A binder for the UDP-N-acetylglucosamine 2-epimerase domain-containing protein of Helicobacter sp. MIT 05-5293 faces a mixed surface. Aromatic and aliphatic side chains lie beside charged groups and exposed backbone, so the binder must cover the greasy parts without leaving polar atoms stripped of water and unpaired. All structures and effects described here are predicted by a model, and none has been checked by experiment.

The target sequence, possibly one domain of the protein: MLLGGGSNKFCLVTLHRRENHEKIHELSAAIKELASRNPHTFFILPLHPNPNIRGVLQNTLKPLSNIILTESLNYIDLINVLKASHLVLTDSGGIQEEAPSFKVKVLVLRNFTERTAGLALGFSELVGNDKKHIVQRGHYFLNHPYILESQNPYGDGLASQRIYQHIKNFFRSNQ

The starting design, a three-helix minibinder of 71 residues: MEETMREADELLMEVAKALYDDDDEELEELVERYEELVEKAKREGANPENPVLIVLLMLIKRILKSRAERR

Co-folded model of the target and the binder:
């Protein structure tokens, strides 16, 4: 059961690795199905600069009003989106390292990761690049509450928290 | 506060659609609505960590930057 009227969630989706570009059609279809099944979740997807990859993502995902296609995010915007996110789907090792500071679960779009500490502590889960598994696990975590309590195994997160504090101060000064 | 946050959700959907459609006239109107919404949210003591407000600010900043670069 959702917690009150403000039920919209955010899911960050990033695709950086060449191995996933070769499976872009299946991955695009997975994202489309996941978004269709979760209409109260906004999926934020920074588009890859490669025109062919961009085109597949745009064509497949255009009909869905809960998918926000953006240009590449700089670091500050990435941190803001991570803080806002309920779930992350990514093939990026950097995002696997940053998300634990915000207690956000990562579904890793690979069959392998060198970041094993996050797997062991439950911050991340390998889901590969198979549509059915991605949709099943993504839908589960978007509809079942979870709590991640461990400290970030890749650092104490103070740098990310300092950047976030600067963002909060910006809101206060931007009258 | 609940009304203001519903307006924020609606604005987010409209901004996302207008960005996808590259609808400059609609984006201009939405920036004005955002400014009014932020003023109202600040008066009501809205939580700056609210996810919808964070994402809206990110999107509006990118719209304004994009327009400045077109000059």
């Amino acid at each position: 059961m959702l917690l009150g009227g403000g039920s919209n969630k955010f899911c960050l989706v990033t695709l950086h690795r060449r191995e996933n570009h070769e499976k872009i059609h299946e991955l695009s279809a997975a994202i489309k199905e996941l978004a269709s099944r979760n209409p109260h979740t906004f999926f934020i997807l920074p588009l890859h600069p490669n025109p062919n990859i961009r085109g597949v993502l745009q064509n497949t995902l255009k009909p869905l009003s809960n998918i926000i296609l953006t240009e590449s995010l700089n670091y500050i915007d990435l941190i803001n989106v991570l803080k806002a996110s309920h779930l992350v789907l990514t093939d990026s090792g950097g995002i696997q390292e940053e998300a634990p500071s915000f207690k956000v679960k990562v579904l890793v779009l690979r069959n392998f990761t060198e970041r094993t500490a996050g797997l062991a502590l439950g911050f991340s889960e390998l889901v590969g690049n198979d549509k059915k598994h991605i949709v099943q696990r993504g839908h589960y975590f978007l509809n079942h509450p979870y709590i991640l309590e461990s400290q970030n195994p890749y650092g104490d997160g103070l740098a990310s928290q300092r950047i976030y504090q600067h963002i909060k101060n910006f809101f206060r000064s931007n009258q | 506060m609940e009304e203001t946050m519903r307006e924020a959700d609606e604005l987010l959907m409209e901004v996302a659609k207008a960005l996808y459609d590259d609808d400059d006239e609609e984006l201009e109107e939405l920036v004005e609505r955002y400014e009014e919404l932020v003023e109202k949210a600040k008066r009501e003591g809205a939580n700056p960590e609210n996810p919808v407000l964070i994402v809206l600010l990110m999107l509006i900043k990118r719209i304004l930057k994009s327009r400045a670069e077109r000059r």

Each variant carries one or more swaps and is compared with the reference, the best design up to that point. Residues belong to the binder unless assigned to the target.

## Variant 1: E49Q

E49, in the loop before helix 3, forms a salt bridge with target K83 and a hydrogen bond with target Y164. Swapping it for glutamine is expected to hurt. The model finds no reliable placement for this variant. Glutamine keeps the size but drops the charge, suggesting that an acid suits this lysine-bearing patch.

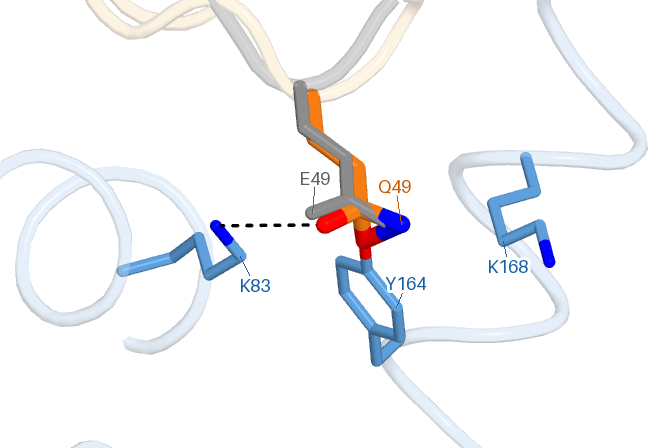
E49Q, with the old side chain in gray, the new one in orange, and target K83, Y164 and K168 in blue. Each close-up shows one of several predicted models, with close polar atoms joined by dashes; only those that persist from model to model count as bonds in the text.

## Variant 2: M13I/K42N

M13 on helix 1 rests against target F42, while K42 on helix 2 hydrogen-bonds to the backbone of target N174. Predicted affinity is essentially unchanged, so the starting design remains the reference. I13 still meets target F42, N42 has no lasting partner, and the E49 salt bridge disappears. Those particular polar links may be dispensable.

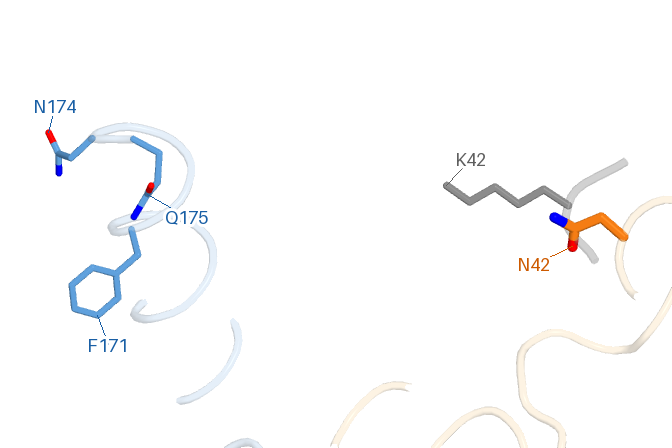
K42N beside target F171, N174 and Q175.

## Variant 3: D9A

D9 on helix 1 only grazes target N8. Alanine is expected to enhance affinity greatly, and this variant becomes the reference. A9 lightly brushes target N8 and F42, and the binder shifts, bringing Y20 to target Q58 while giving up some contacts elsewhere. Since alanine adds so little surface, the gain plausibly comes from removing a poorly compensated charge near an aromatic ring.

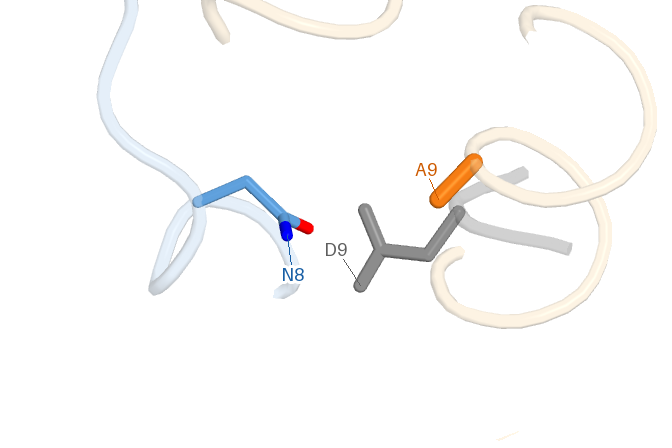
D9A next to target N8.

## Variant 4: M13R/L19M

M13 lies against target F42, whereas L19, further along helix 1, has no stable contact. By the model, the double swap is more likely to bind, and both changes are carried forward. R13 keeps the contact with target F42 and adds hydrogen bonds to target S65 and the backbone of target P39. M19 stays out of the interface. Arginine's greasy stem and polar tip offer a likely explanation, although neither swap is tested alone.

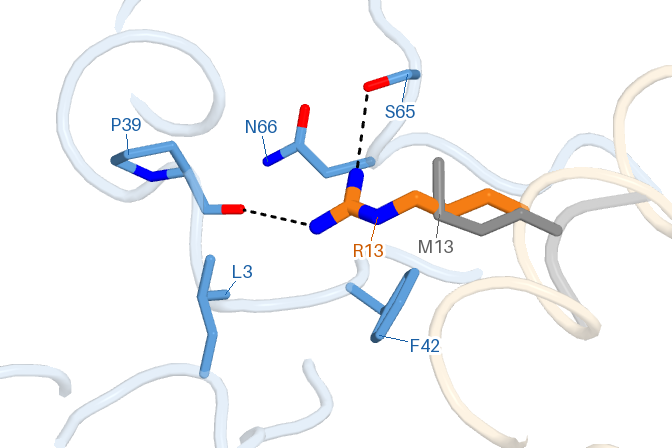
M13R among target L3, P39, F42, S65 and N66.

## Variant 5: I54L/L59Y

On helix 3, I54 touches target N80 and L59 touches target I68. Together these swaps are expected to reduce affinity sharply. No dependable complex emerges. Tyrosine may be too bulky for the space beside target I68, but the altered branching at position 54 could also contribute.

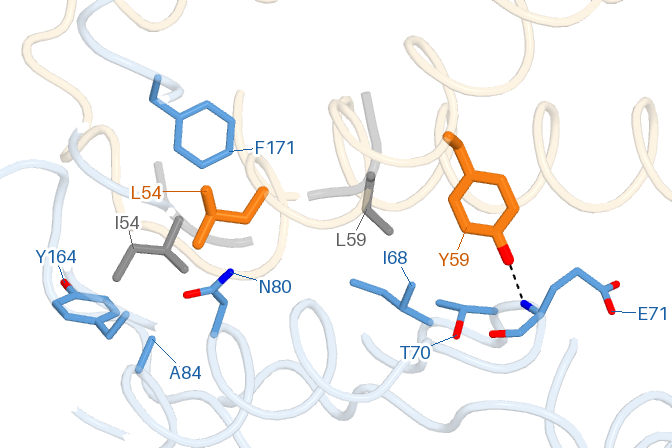
I54L/L59Y with target residues including I68, N80, A84 and Y164.

## Variant 6: A9D/R62Y

In the reference, A9 sits against target F42. R62 on helix 3 pairs with target D77 and hydrogen-bonds to the backbone of target E71 and S72. The combination is expected to hurt. D9 gains a hydrogen bond to target N8, Y62 merely leans on target E71, and K61 takes over the salt bridge. The restored acid, the lost arginine network or both may be responsible.

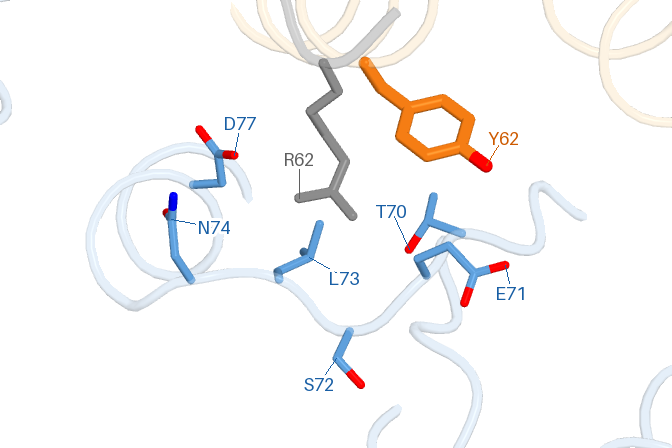
R62Y near target E71, S72, L73 and D77.

## Variant 7: A16L

A16 on helix 1 nestles against target I68. Leucine makes the design far less likely to bind, by the model. L16 reaches both F42 and I68 on the target, yet extra contact need not mean better fit. A large side chain here probably keeps the helix from seating closely.

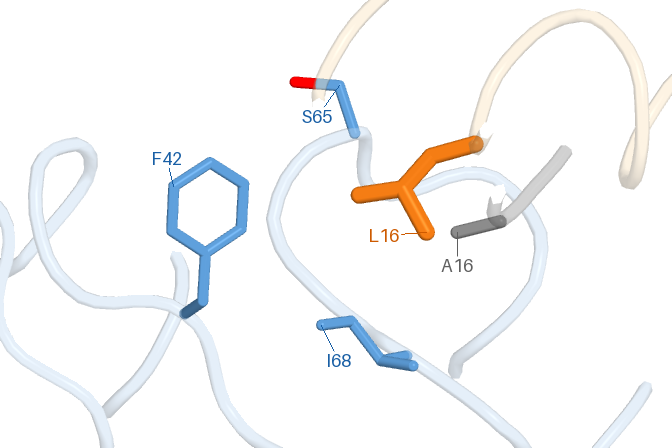
A16L facing target F42, S65 and I68.

## Variant 8: L53A/R62L

L53 on helix 3 has no consistent partner, while R62 holds its polar network with target E71, S72 and D77. Reduced affinity is expected for this pair. A53 remains unengaged, L62 only skims target L73 and D77, and the binder moves, taking L12 and P51 off target F10. Leucine cannot replace arginine's polar bonds, a plausible cause, though trimming L53 may matter too.

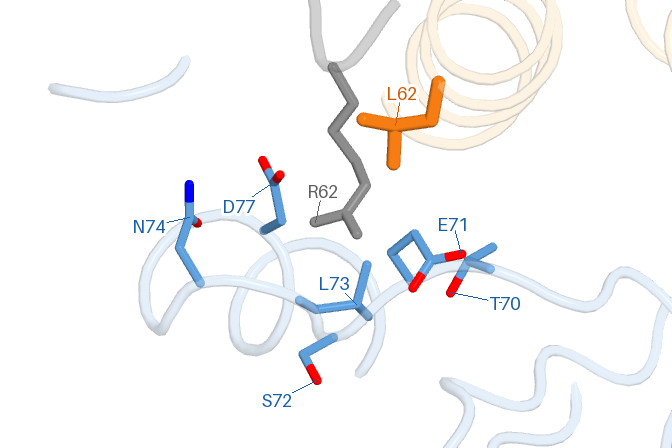
R62L alongside target E71, S72, L73 and D77.

## Variant 9: Y20K

Y20, near the end of helix 1, lies across target Q58, K62 and L69. Lysine is expected to help, and it joins the reference. K20 retains contact with target K62 and L69 and donates hydrogen bonds to the backbone of target K62, L64 and I67. Its flexible chain apparently delivers a positive charge to a cluster of carbonyl oxygens that tyrosine leaves unused.

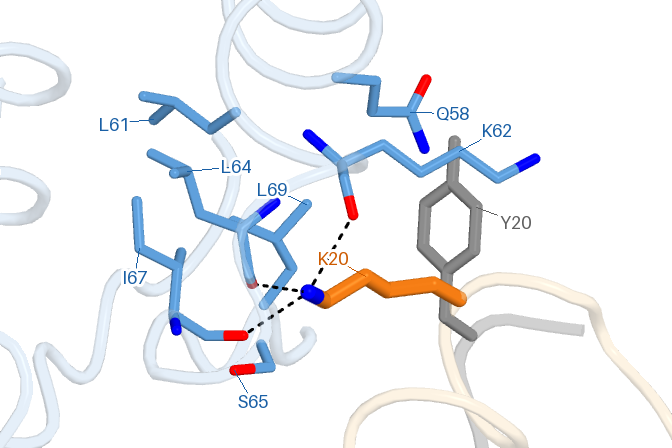
Y20K with target Q58, K62, L64, I67 and L69.

## Variant 10: V52P/K61R

Both helix 3 residues meet aromatic rings, V52 on target F10 and K61 on target F170. The swaps are expected to hurt badly. P52 still touches target F10 and R61 hydrogen-bonds to target N174, but the binder repositions, separating L12 from target F10 and A16 from target I68. Proline could alter the start of the helix, although this pair cannot assign blame.

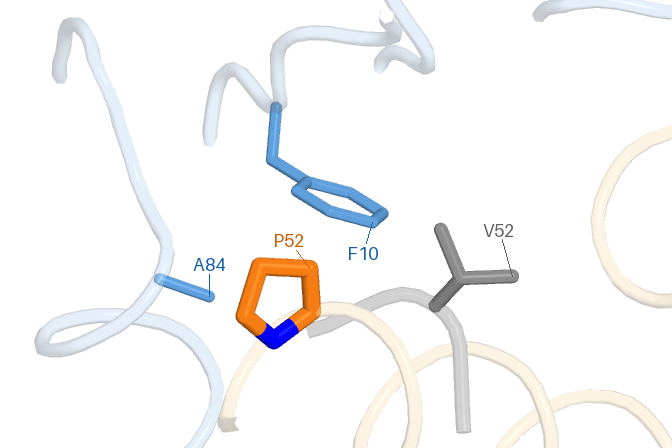
V52P near target F10 and A84, with the old binder overlaid on the new pose.

## Variant 11: E29R/V52P

E29 on helix 2 makes no sustained contact, and V52 rests on target F10. Binding is much less likely, by the model. R29 finds no partner, while P52 meets target F10 and A84. The binder again shifts and loses the same L12 and A16 contacts, pointing toward the shared proline.

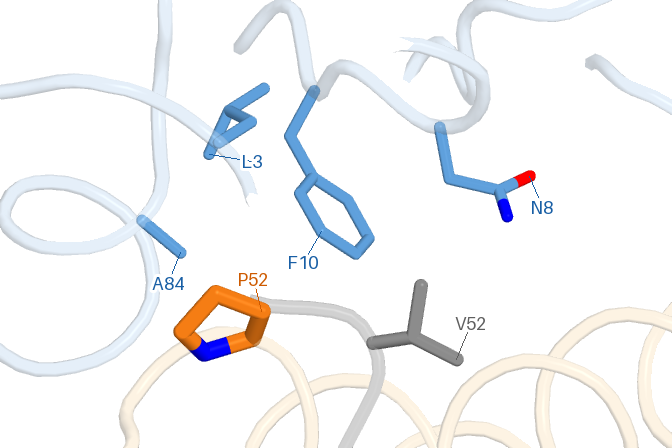
V52P amid target L3, N8, F10 and A84.

## Variant 12: V52P

Here only the valine against target F10 changes. This swap alone is expected to reduce affinity severely. P52 scarcely reaches target F10 and A84, and L12 and A16 again slip from their partners. Proline is therefore sufficient for the predicted loss, perhaps because its ring constrains the backbone and fills the space differently from valine.

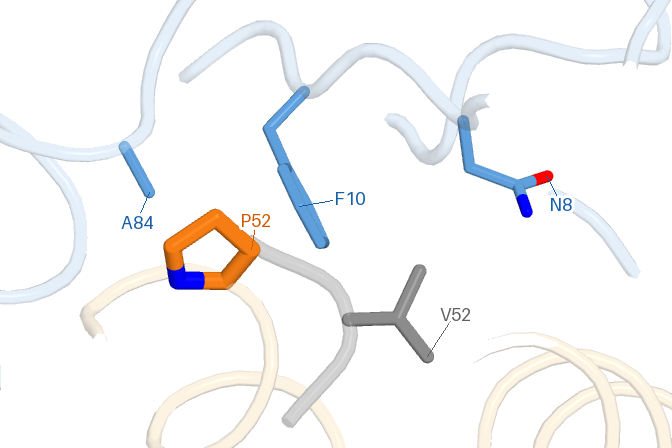
V52P beside target N8, F10 and A84.

## Variant 13: P48L

P48, in the loop before helix 3, sits against target F171. A large drop in affinity is expected with leucine. L48 touches target F171 and R172, but the binder shifts, pulling L12 off target F10 and E49 off target Y164. At this position, proline's rigidity may hold the loop in a useful shape.

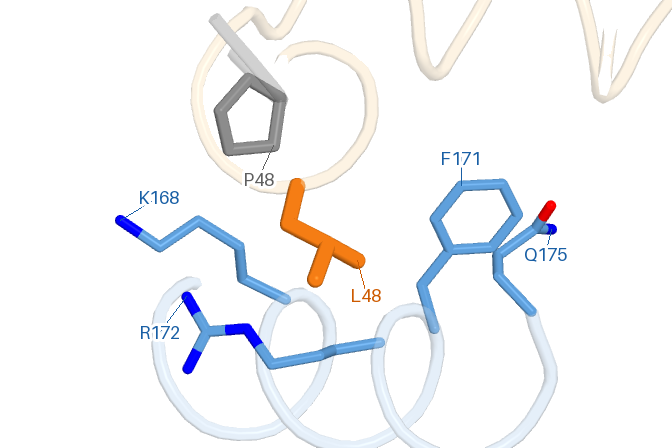
P48L with target K168, F171, R172 and Q175.

## Variant 14: E10M/R13N

On helix 1, E10 lacks a regular partner, while R13 engages target P39, F42 and S65. The model makes this variant far less likely to bind. M10 stays unengaged, and N13 touches target L3 and F42 in a shifted complex without arginine's hydrogen bonds. Asparagine is probably too short to make them, though a cost from E10M cannot be excluded.

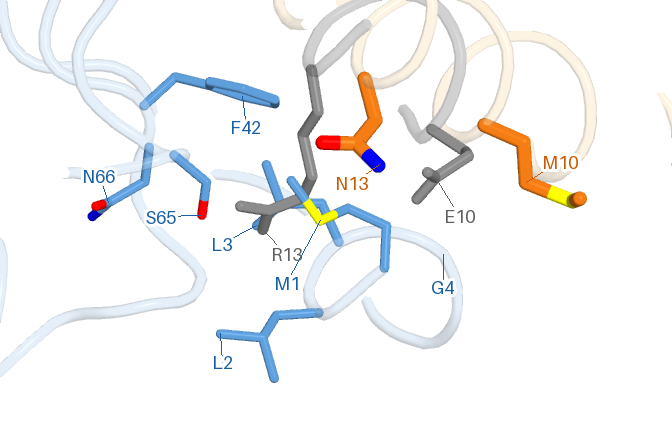
E10M/R13N near target residues including L3, F42, S65 and N66.

## Variant 15: M58V

M58 on helix 3 reaches target D77 and V81. Valine is expected to hurt considerably. V58 keeps both partners, but its neighbors rearrange: K61 leaves target F170 for target D77, and R62 loses its bonds to target D77 and E71. The long, flexible methionine may support that polar network better than a short, branched residue can.

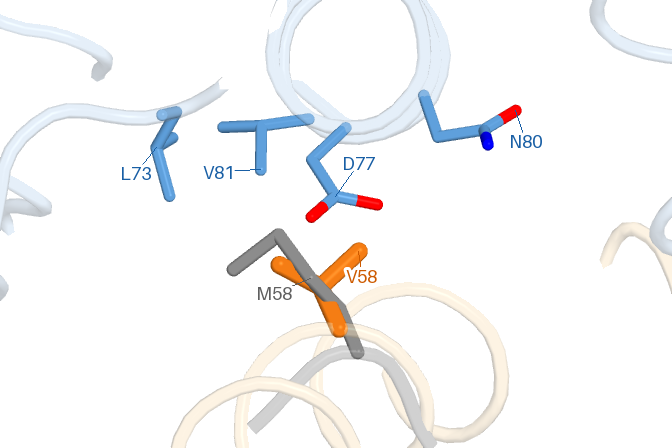
M58V facing target L73, D77, N80 and V81.

## Variant 16: A16V

A16, in contact with target I68, now becomes valine. The swap is expected to reduce affinity. V16 keeps that contact, but L12 loses target I68 and R13 loses its hydrogen bonds. As with leucine, added bulk seems to disturb how helix 1 sits.

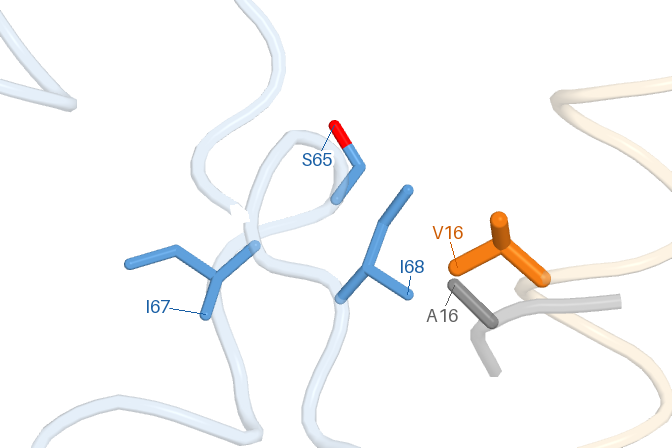
A16V next to target S65, I67 and I68.

## Variant 17: E2I

E2, at the start of helix 1, makes only glancing contact with target G5. With isoleucine, the design is much less likely to bind, by the model. I2 has no stable partner, and the binder shifts, losing contacts at L12, R13 and A16. The local contacts do not explain so large an effect.

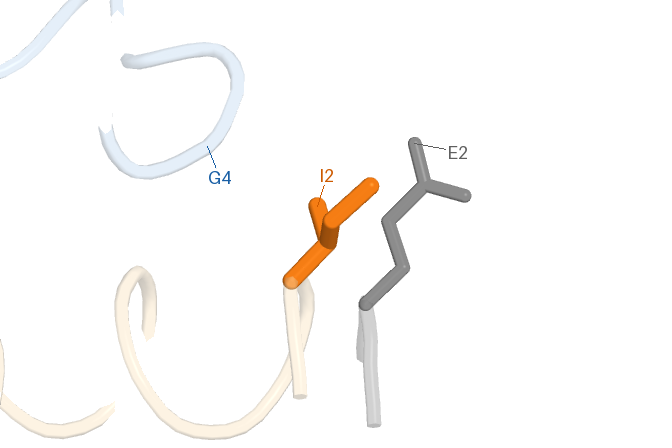
E2I near target G4, with the old binder superimposed on the new pose.

## The resulting design

The best design is variant 9, which carries D9A/M13R/L19M/Y20K and is far more likely to bind than the starting design, by the model.

Its sequence: MEETMREAAELLREVAKAMKDDDDEELEELVERYEELVEKAKREGANPENPVLIVLLMLIKRILKSRAERR

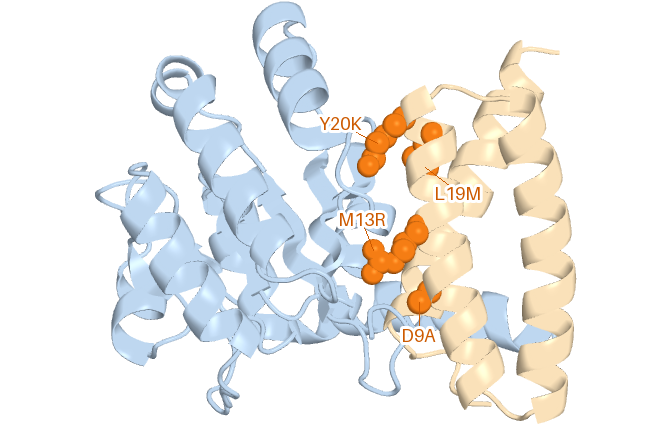
The whole final complex, with the target in pale blue, the binder in pale orange, and side chains that differ from the start as orange spheres.

The predictions favor a closely fitted nonpolar center. L12, A16, P51, V52, V55 and L59 cover the strand surface formed by target F10, F42, I44 and I68, while P48, L53 and L57 gather around target F171. Alanine is preferred at positions 9 and 16, proline at 48, valine at 52 and methionine at 58.

Around this center, the model favors long, positively charged side chains that reach target backbone: lysine at 20 and, on the evidence of paired swaps, arginine at 13 and 62. Position 49 does better with an acid, which pairs with target K168 in the final complex.

The changes predicted to be worth avoiding are an acid at 9, bulk at 16, leucine at 48, proline at 52, valine at 58, the I54L/L59Y pair and, for unclear reasons, isoleucine at 2. Several of these keep or add local contacts while disturbing others, so each swap needs to be judged across the whole interface.